The target is Core-binding (CB) domain-containing protein.

Target sequence: METKKEKMSWQELLIVYLEFKQLRKQTIYNYQRYIEAFTRFFNRDFTDINSINHKTVSNFRGHILEVRQCKNVTWNSYCRHFKALMGFGIEHGLVIQKKIHLIRC

Starting binder, a nanobody numbered sequentially along its chain: EVQLVESGGGLVQPGGSLTLSCAASGSISNFFLMAWYRQAPGKKRELVAGIFKSDNTFYMDSVKGRFTISRDNAKNSVYLQMNSLRAEDTAVYYCAAYVPVDEVRIYWGQGTLVTVSS

Predicted complex (target, then binder):
Amino acid sequence: METKKEKMSWQELLIVYLEFKQLRKQTIYNYQRYIEAFTRFFNRDFTDINSINHKTVSNFRGHILEVRQCKNVTWNSYCRHFKALMGFGIEHGLVIQKKIHLIRC
Amino acid sequence: EVQLVESGGGLVQPGGSLTLSCAASGSISNFFLMAWYRQAPGKKRELVAGIFKSDNTFYMDSVKGRFTISRDNAKNSVYLQMNSLRAEDTAVYYCAAYVPVDEVRIYWGQGTLVTVSS
């Protein structure tokens, strides 16, 4: 039998996080919305969560603030959600620990 | 390279029980997460239960109280005890392992079919 393998994705991390945490429905909706926006921005080229770096975070920040014309409080909300998700991933070994410092608010 | 082989699937009546097993070729004590997923025909694959390296467990809402995930590091195996089975539990069940290599990788088994029918 052949074992299928794949790289850890943002969607997979979110699935695990949401099933592990007993979050309120509005909070779940916010996580889903923010991760969807992030994955749409990077399209198919960013399915591997461990590919995140300073350039990708900076480009996404620019998209939120300059292209979509969102306020800083909106970006700070994105940051808080990403940091919580990444922190969970690092705590449980689903994300390489060196990645947490790439997310700055 | 990690290989996962599921077993224990079959046909069972509603209210019945089954135990699924997942045998791994590598030492599962080093895996960050072992999980069971399921996929019913025409539906998206969904996470059913997981057990972290720390032995912390979690379950999807619809299976809480009915399903129990466990592992035996000496046998390199993970189990899913399924009780009070319902028709909506019918699916192909997949074992998944989250393994540290150069980066975290997810390994999937081939699946075992569970059918809950009268």
């Amino acid at each position: 039998m052949e074992t299928k393998k794949e790289k850890m994705s943002w969607q997979e991390l979110l699935i695990v996080y949401l099933e592990f945490k007993q979050l309120r429905k509005q909070t779940i909706y916010n996580y889903q919305r923010y991760i969807e926006a992030f994955t749409r921005f990077f399209n198919r080229d960013f399915t591997d969560i461990n590919s995140i770096n300073h350039k990708t975070v900076s480009n996404f920040r620019g998209h939120i603030l300059e292209v979509r014309q969102c306020k800083n409080v909106t970006w700070n909300s994105y940051c808080r959600h990403f940091k919580a998700l990444m922190g969970f991933g690092i705590e449980h070994g689903l994300v390489i620990q060196k990645k947490i410092h790439l997310i700055r608010c | 390279e990690v290989q996962l082989v599921e077993s224990g699937g079959g046909l069972v009546q509603p209210g019945g029980s089954l135990t699924l097993s997942c045998a791994a070729s590598g030492s599962i004590s080093n895996f960050f997460l072992m999980a069971w997923y399921r996929q019913a025909p025409g539906k998206k694959r969904e996470l059913v239960a997981g057990i972290f390296k720390s032995d912390n467990t979690f379950y999807m809402d619809s299976v809480k109280g009915r399903f129990t995930i466990s592992r035996d590091n000496a046998k390199n195996s993970v189990y899913l005890q399924m009780n009070s089975l319902r028709a909506e539990d019918t699916a192909v069940y997949y074992c998944a392992a989250y393994v540290p290599v150069d980066e975290v990788r997810i390994y999937w088994g081939q699946g075992t079919l569970v059918t809950v029918s009268s």

All structures and binding outcomes here are computed predictions, with no measurements behind them.

## Position 106, I to V

The model says I to V at position 106, in CDR3, weakens the interface. The binder's I106 lies against target M8 and E12 and pairs its backbone with that of target E6. Valine is just one carbon smaller, yet the mutant cannot be placed reliably, so a looser fit is only a guess. The starting design remains the running best.

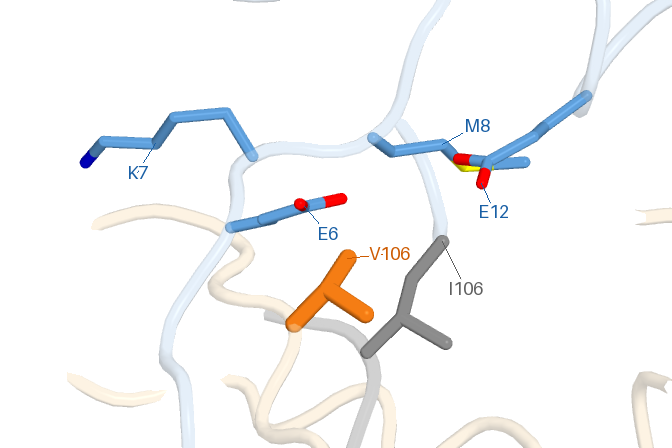
I to V at position 106, with the old side chain gray, the new one orange, and target E6, K7, M8 and E12 blue. Throughout, dashed lines are the polar contacts of just the one model drawn; the description keeps to bonds found in a majority of the models.

## Position 52, F to Y

The call for F to Y at position 52, in CDR2, is that predicted binding is down. The binder's F52 rests against target F20 and H92. An added hydroxyl may be hard to bury among these rings, though there is no dependable pose to check. F52 stays.

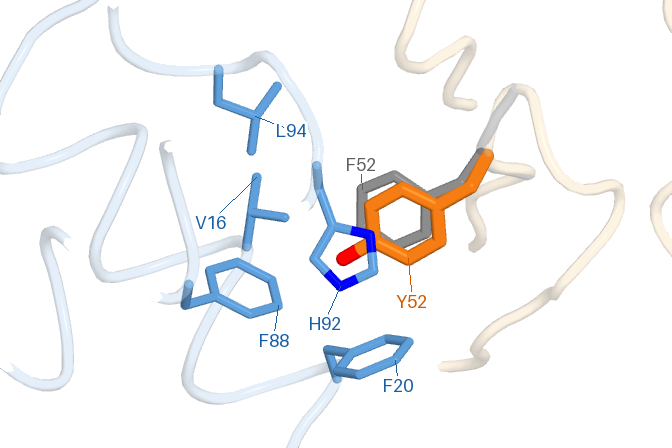
F to Y at position 52, overlaid on the earlier design's pose, with target F20, F88 and H92.

## Position 105, R to Y

With R to Y installed at position 105, in CDR3, the nanobody is expected to be a far superior binder. Arginine sets its positive charge against that of target K7. Tyrosine keeps the contact without the charge and also reaches target K5, while binder V104 gains contact with target I96. Relief of repulsion is a likely explanation, and this mutant becomes the running best.

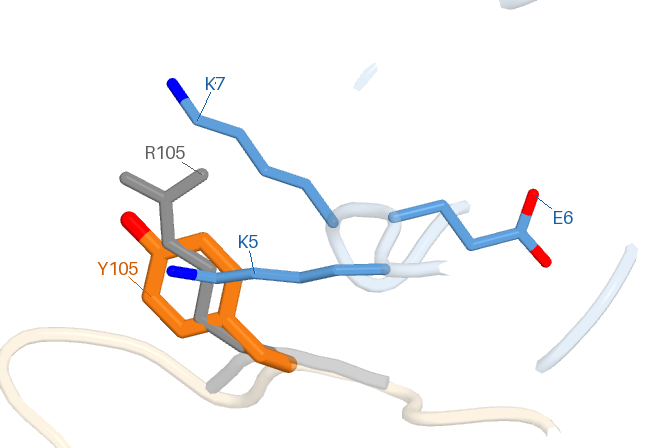
R to Y at position 105, with target K5, E6 and K7.

## Position 101, V to Y

The predicted consequence of V to Y at position 101, in CDR3, is stronger binding. Both side chains only graze target I96, so the contacts do not explain the gain. Y101 is carried forward alongside Y105.

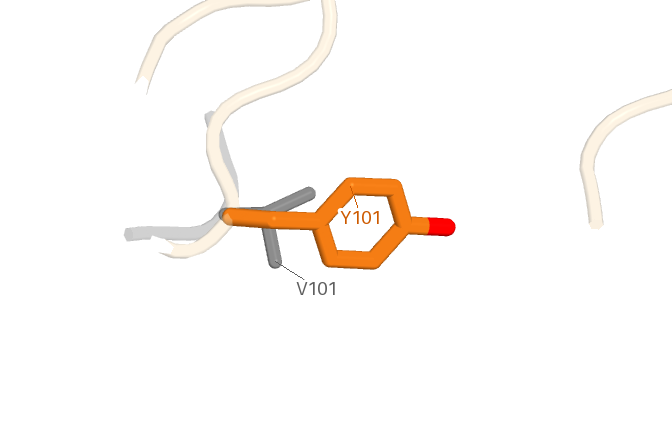
V to Y at position 101, with no target residue near enough to draw.

## Position 98, Y to N

According to the model, Y to N at position 98, in CDR3, greatly weakens the interface. The binder's Y98 spans target M8, E12, V16 and L94 and hydrogen bonds to E12. Asparagine reaches only L94, probably leaving this largely hydrophobic patch poorly covered. The edit is dropped.

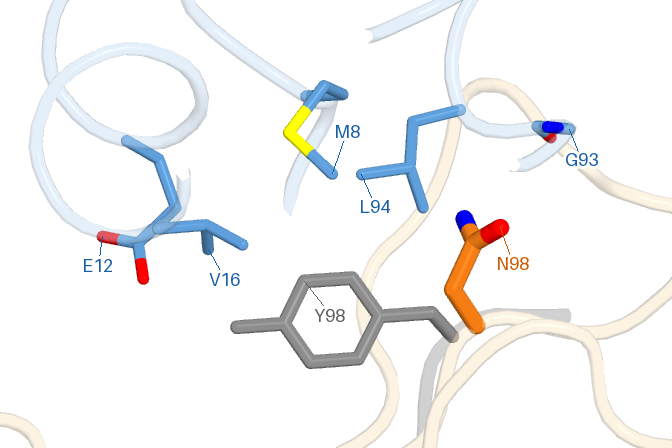
Y to N at position 98, with target M8, E12, V16 and L94.

## Position 105, Y to W

For Y to W at position 105, computed binding is sharply down. Tryptophan retains tyrosine's contacts with target K5 and K7 and adds target E6, so the contacts alone do not account for the loss. The larger ring may fit awkwardly along this target strand. The running best keeps Y105.

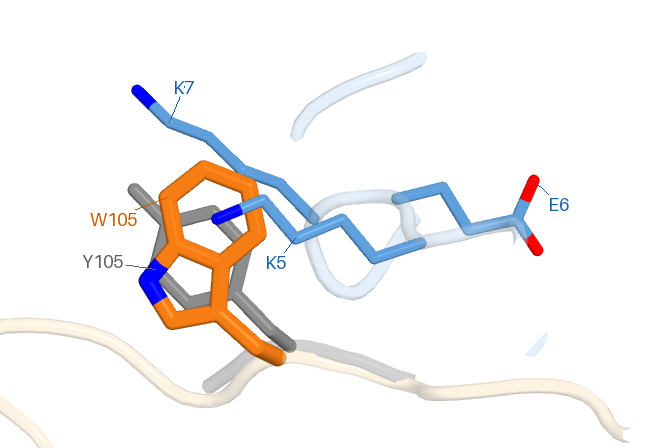
Y to W at position 105, with target K5, E6 and K7.

## Position 103, E to D

With E to D at position 103, in CDR3, the mutant is predicted to be about as good a binder as the running best. Both acids form a salt bridge with target K7, hydrogen bond to target N50 and sit near the like charge of target D48. The shorter side chain apparently reaches far enough. E103 is retained.

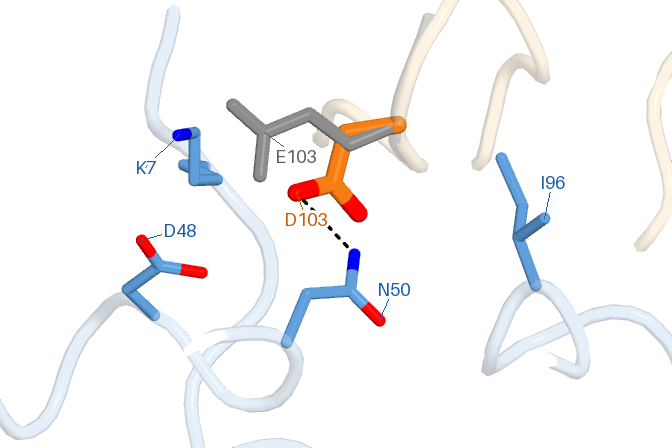
E to D at position 103, with target K7, D48 and N50.

## Position 105, Y to N

The modelled consequence of Y to N at position 105 is roughly preserved binding. The pose shifts, and in place of tyrosine's contacts with target K5 and K7, N105 pairs backbones with target E6 and hydrogen bonds to the backbone of target M8 and L94. Binder F32 moves from target G93 to V16, F20 and F88. A ring thus seems dispensable at 105, consistent with charge being arginine's drawback. Y105 stays.

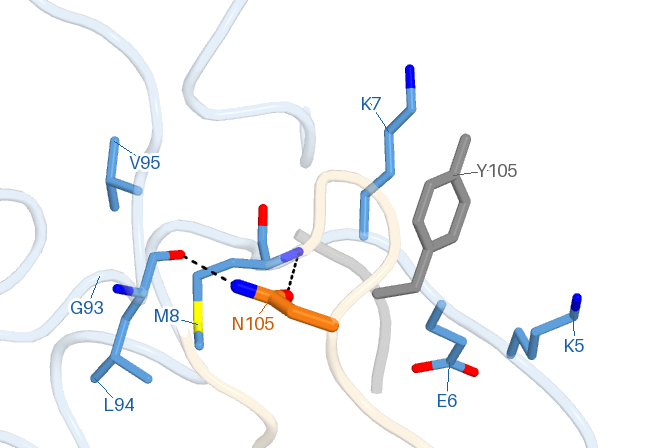
Y to N at position 105, with target K5, E6, K7, M8 and L94.

## Position 98, Y to E

The model says Y to E at position 98 leaves a much weaker interface. No reliable pose emerges. Glutamate gives up the ring that covers target M8, V16 and L94, and it could also repel target E12, tyrosine's hydrogen bond partner. The running best is unchanged.

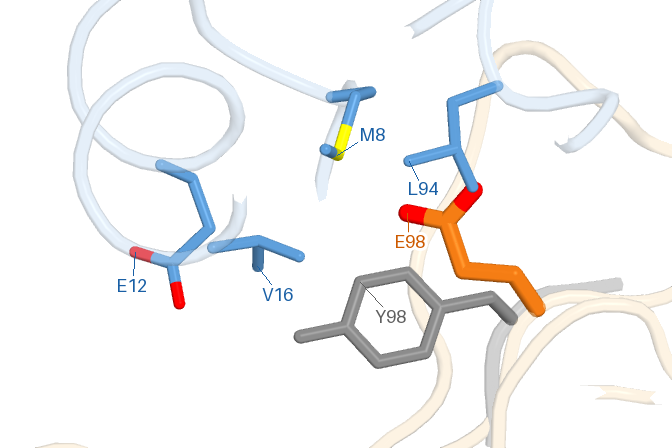
Y to E at position 98, with target M8, E12, V16 and L94.

## Position 103, E to Q

The call for E to Q at position 103 is that predicted binding is essentially flat. Glutamine still touches target K7 but loses the salt bridge, along with the hydrogen bond to target N50. It also removes the negative charge beside target D48, so the costs and benefits may cancel. E103 remains.

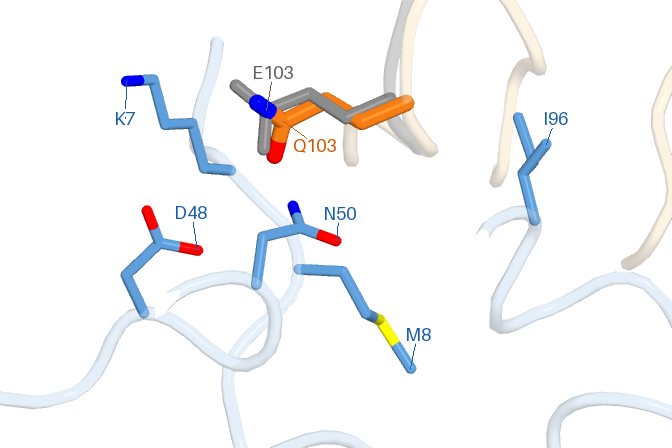
E to Q at position 103, with target K7, D48 and N50.

## Position 98, Y to S

With Y to S installed at position 98, the nanobody is expected to be a far inferior binder. Serine scarcely reaches target L94 and loses target M8, E12 and V16 altogether. A hydroxyl seems of little use here without a ring to carry it out to E12. The edit is not kept.

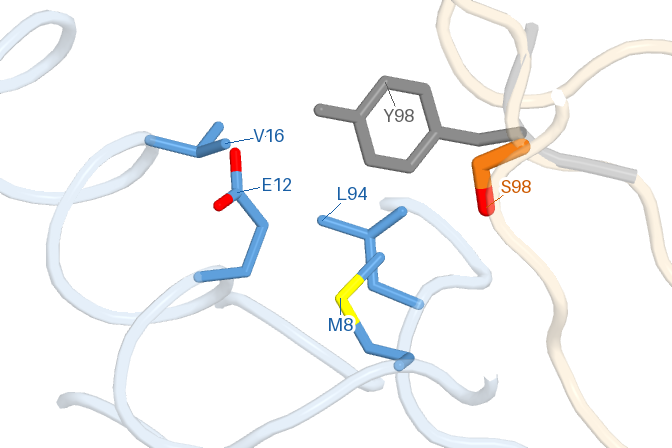
Y to S at position 98, with target M8, E12, V16 and L94.

## Position 98, Y to H

The predicted result of Y to H at position 98 is greatly weakened binding. The mutant has no trustworthy pose to inspect. Histidine is aromatic but shorter and more polar than tyrosine, and may be unable to cover the hydrophobic patch while bonding to target E12. Y98 stays.

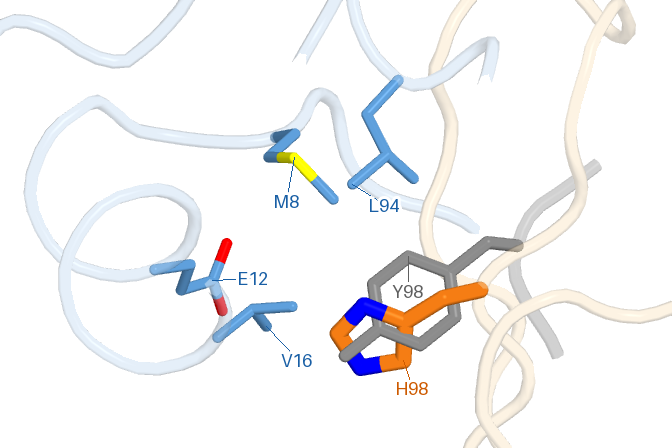
Y to H at position 98, with target M8, E12, V16 and L94.

## Position 106, I to Y

In the model, I to Y at position 106 severely weakens the interface. Tyrosine keeps isoleucine's interactions and also leans on target E6 and K7. Elsewhere, binder F32 changes partners, binder L33 loses target L94, and binder L47 loses target V16. The bulky ring may be accommodated at the expense of the surrounding fit. I106 is retained.

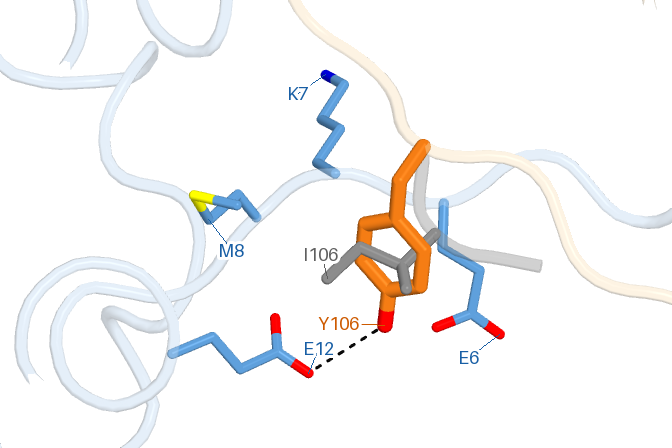
I to Y at position 106, with target E6, K7, M8 and E12.

## Position 32, F to N

For F to N at position 32, in CDR1, computed binding is up. Phenylalanine simply rests against target G93, whereas asparagine also hydrogen bonds to its backbone. Glycine has no side chain to bury, which plausibly makes a polar partner more useful. N32 joins Y101 and Y105 in the running best.

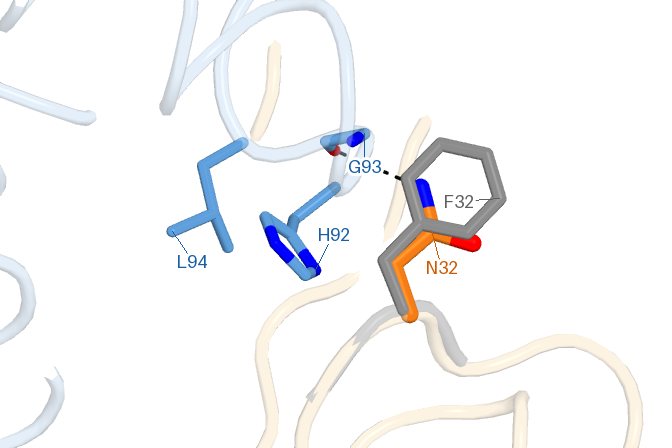
F to N at position 32, with target H92, G93 and L94.

## Position 33, L to Y

With L to Y at position 33, in CDR1, the mutant is predicted to be an inferior binder. Both residues touch target V16 and L94. Despite some new contacts elsewhere, binder Y98 loses target V16 and binder E1 loses its salt bridge to target K5. The added ring may crowd the patch that Y98 occupies. L33 stays.

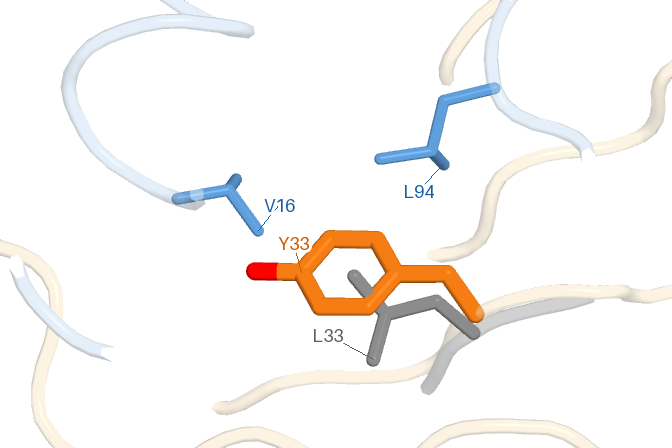
L to Y at position 33, with target V16 and L94.

## Position 56, N to V

The expected consequence of N to V at position 56, in CDR2, is little change in binding. Valine settles against target F20, which asparagine only brushes, but binder F58 loses contact with target V16. The trade appears about even, and the running best keeps N56.

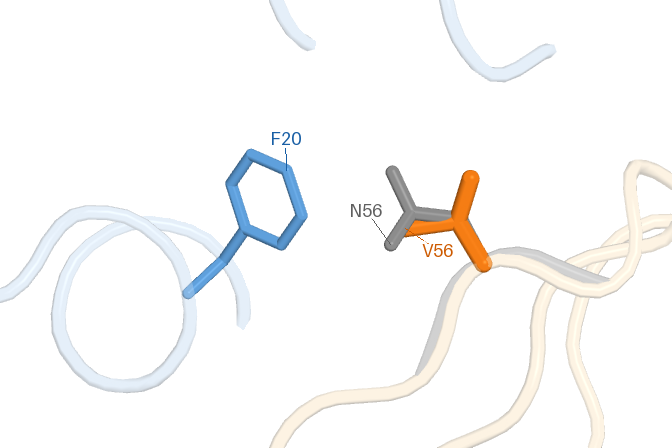
N to V at position 56, with target F20.

## Position 104, V to L

The model says V to L at position 104, in CDR3, weakens the interface. Valine pairs backbones with target M8 and nestles among target M8, L94 and I96. Leucine keeps all of this except I96, while binder E103 loses its hydrogen bond to target N50. The shorter, beta-branched valine seems to seat the loop better, and it stays.

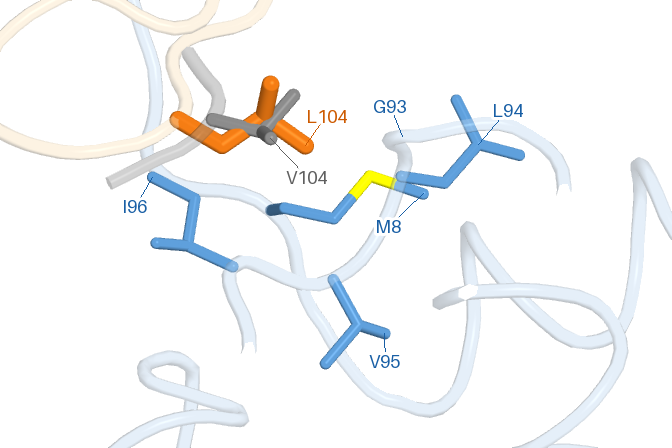
V to L at position 104, with target M8, L94 and I96.

## Position 32, N to R

The call for N to R at position 32 is that predicted binding is about level. Like asparagine, arginine touches target G93 and hydrogen bonds to its backbone, suggesting that this bond matters more than length or charge. N32 is kept.

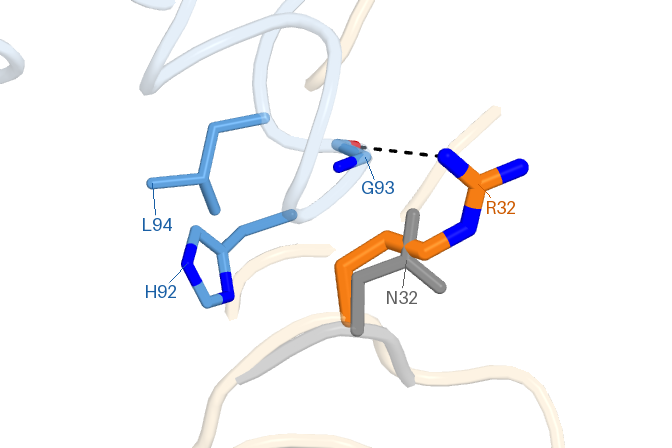
N to R at position 32, with target H92, G93 and L94.

## The resulting design

The best design overall carries F to N at position 32, V to Y at position 101 and R to Y at position 105. Its interface is modelled with confidence, and it is predicted to bind far better than the start.

Final sequence: EVQLVESGGGLVQPGGSLTLSCAASGSISNFNLMAWYRQAPGKKRELVAGIFKSDNTFYMDSVKGRFTISRDNAKNSVYLQMNSLRAEDTAVYYCAAYVPYDEVYIYWGQGTLVTVSS

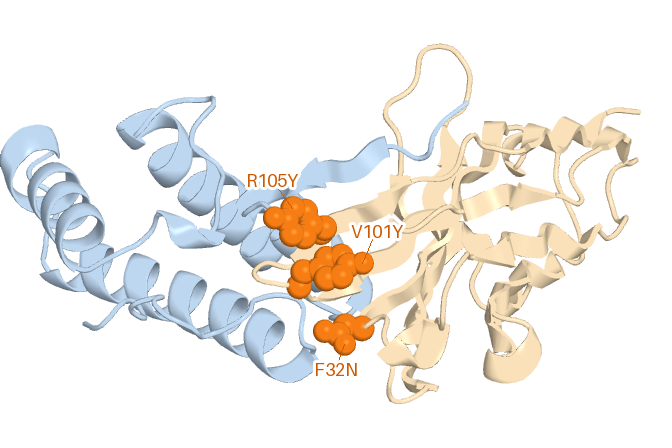
The whole final complex, with the target pale blue, the binder pale orange and the side chains that differ from the start as orange spheres.

## What this target wants

The predictions favor a binder whose CDR3 and adjoining framework run along the target's N-terminal strand, with binder V104, I106 and W108 bonded to the backbone of target M8, E6 and K4. Binder Y98 covers the neighboring hydrophobic patch and bonds to target E12, and N, E, S and H all fall far short there. Exact shape also appears to count in the binder's hydrophobic contacts, where L33, F52, V104 and I106 each outrank the replacements tried.

At binder position 105, beside target K7, the predictions prefer an uncharged residue such as Y or N. At 32 they favor a hydrogen bond donor, N or R, for the backbone of target G93. Binder position 101 prefers Y to V for no evident reason, while 103 accepts E, D or Q and 56 accepts N or V.

The predictions argue against a positive charge at binder position 105, and against oversized rings such as W105, Y106 and Y33, even when they bring extra contacts.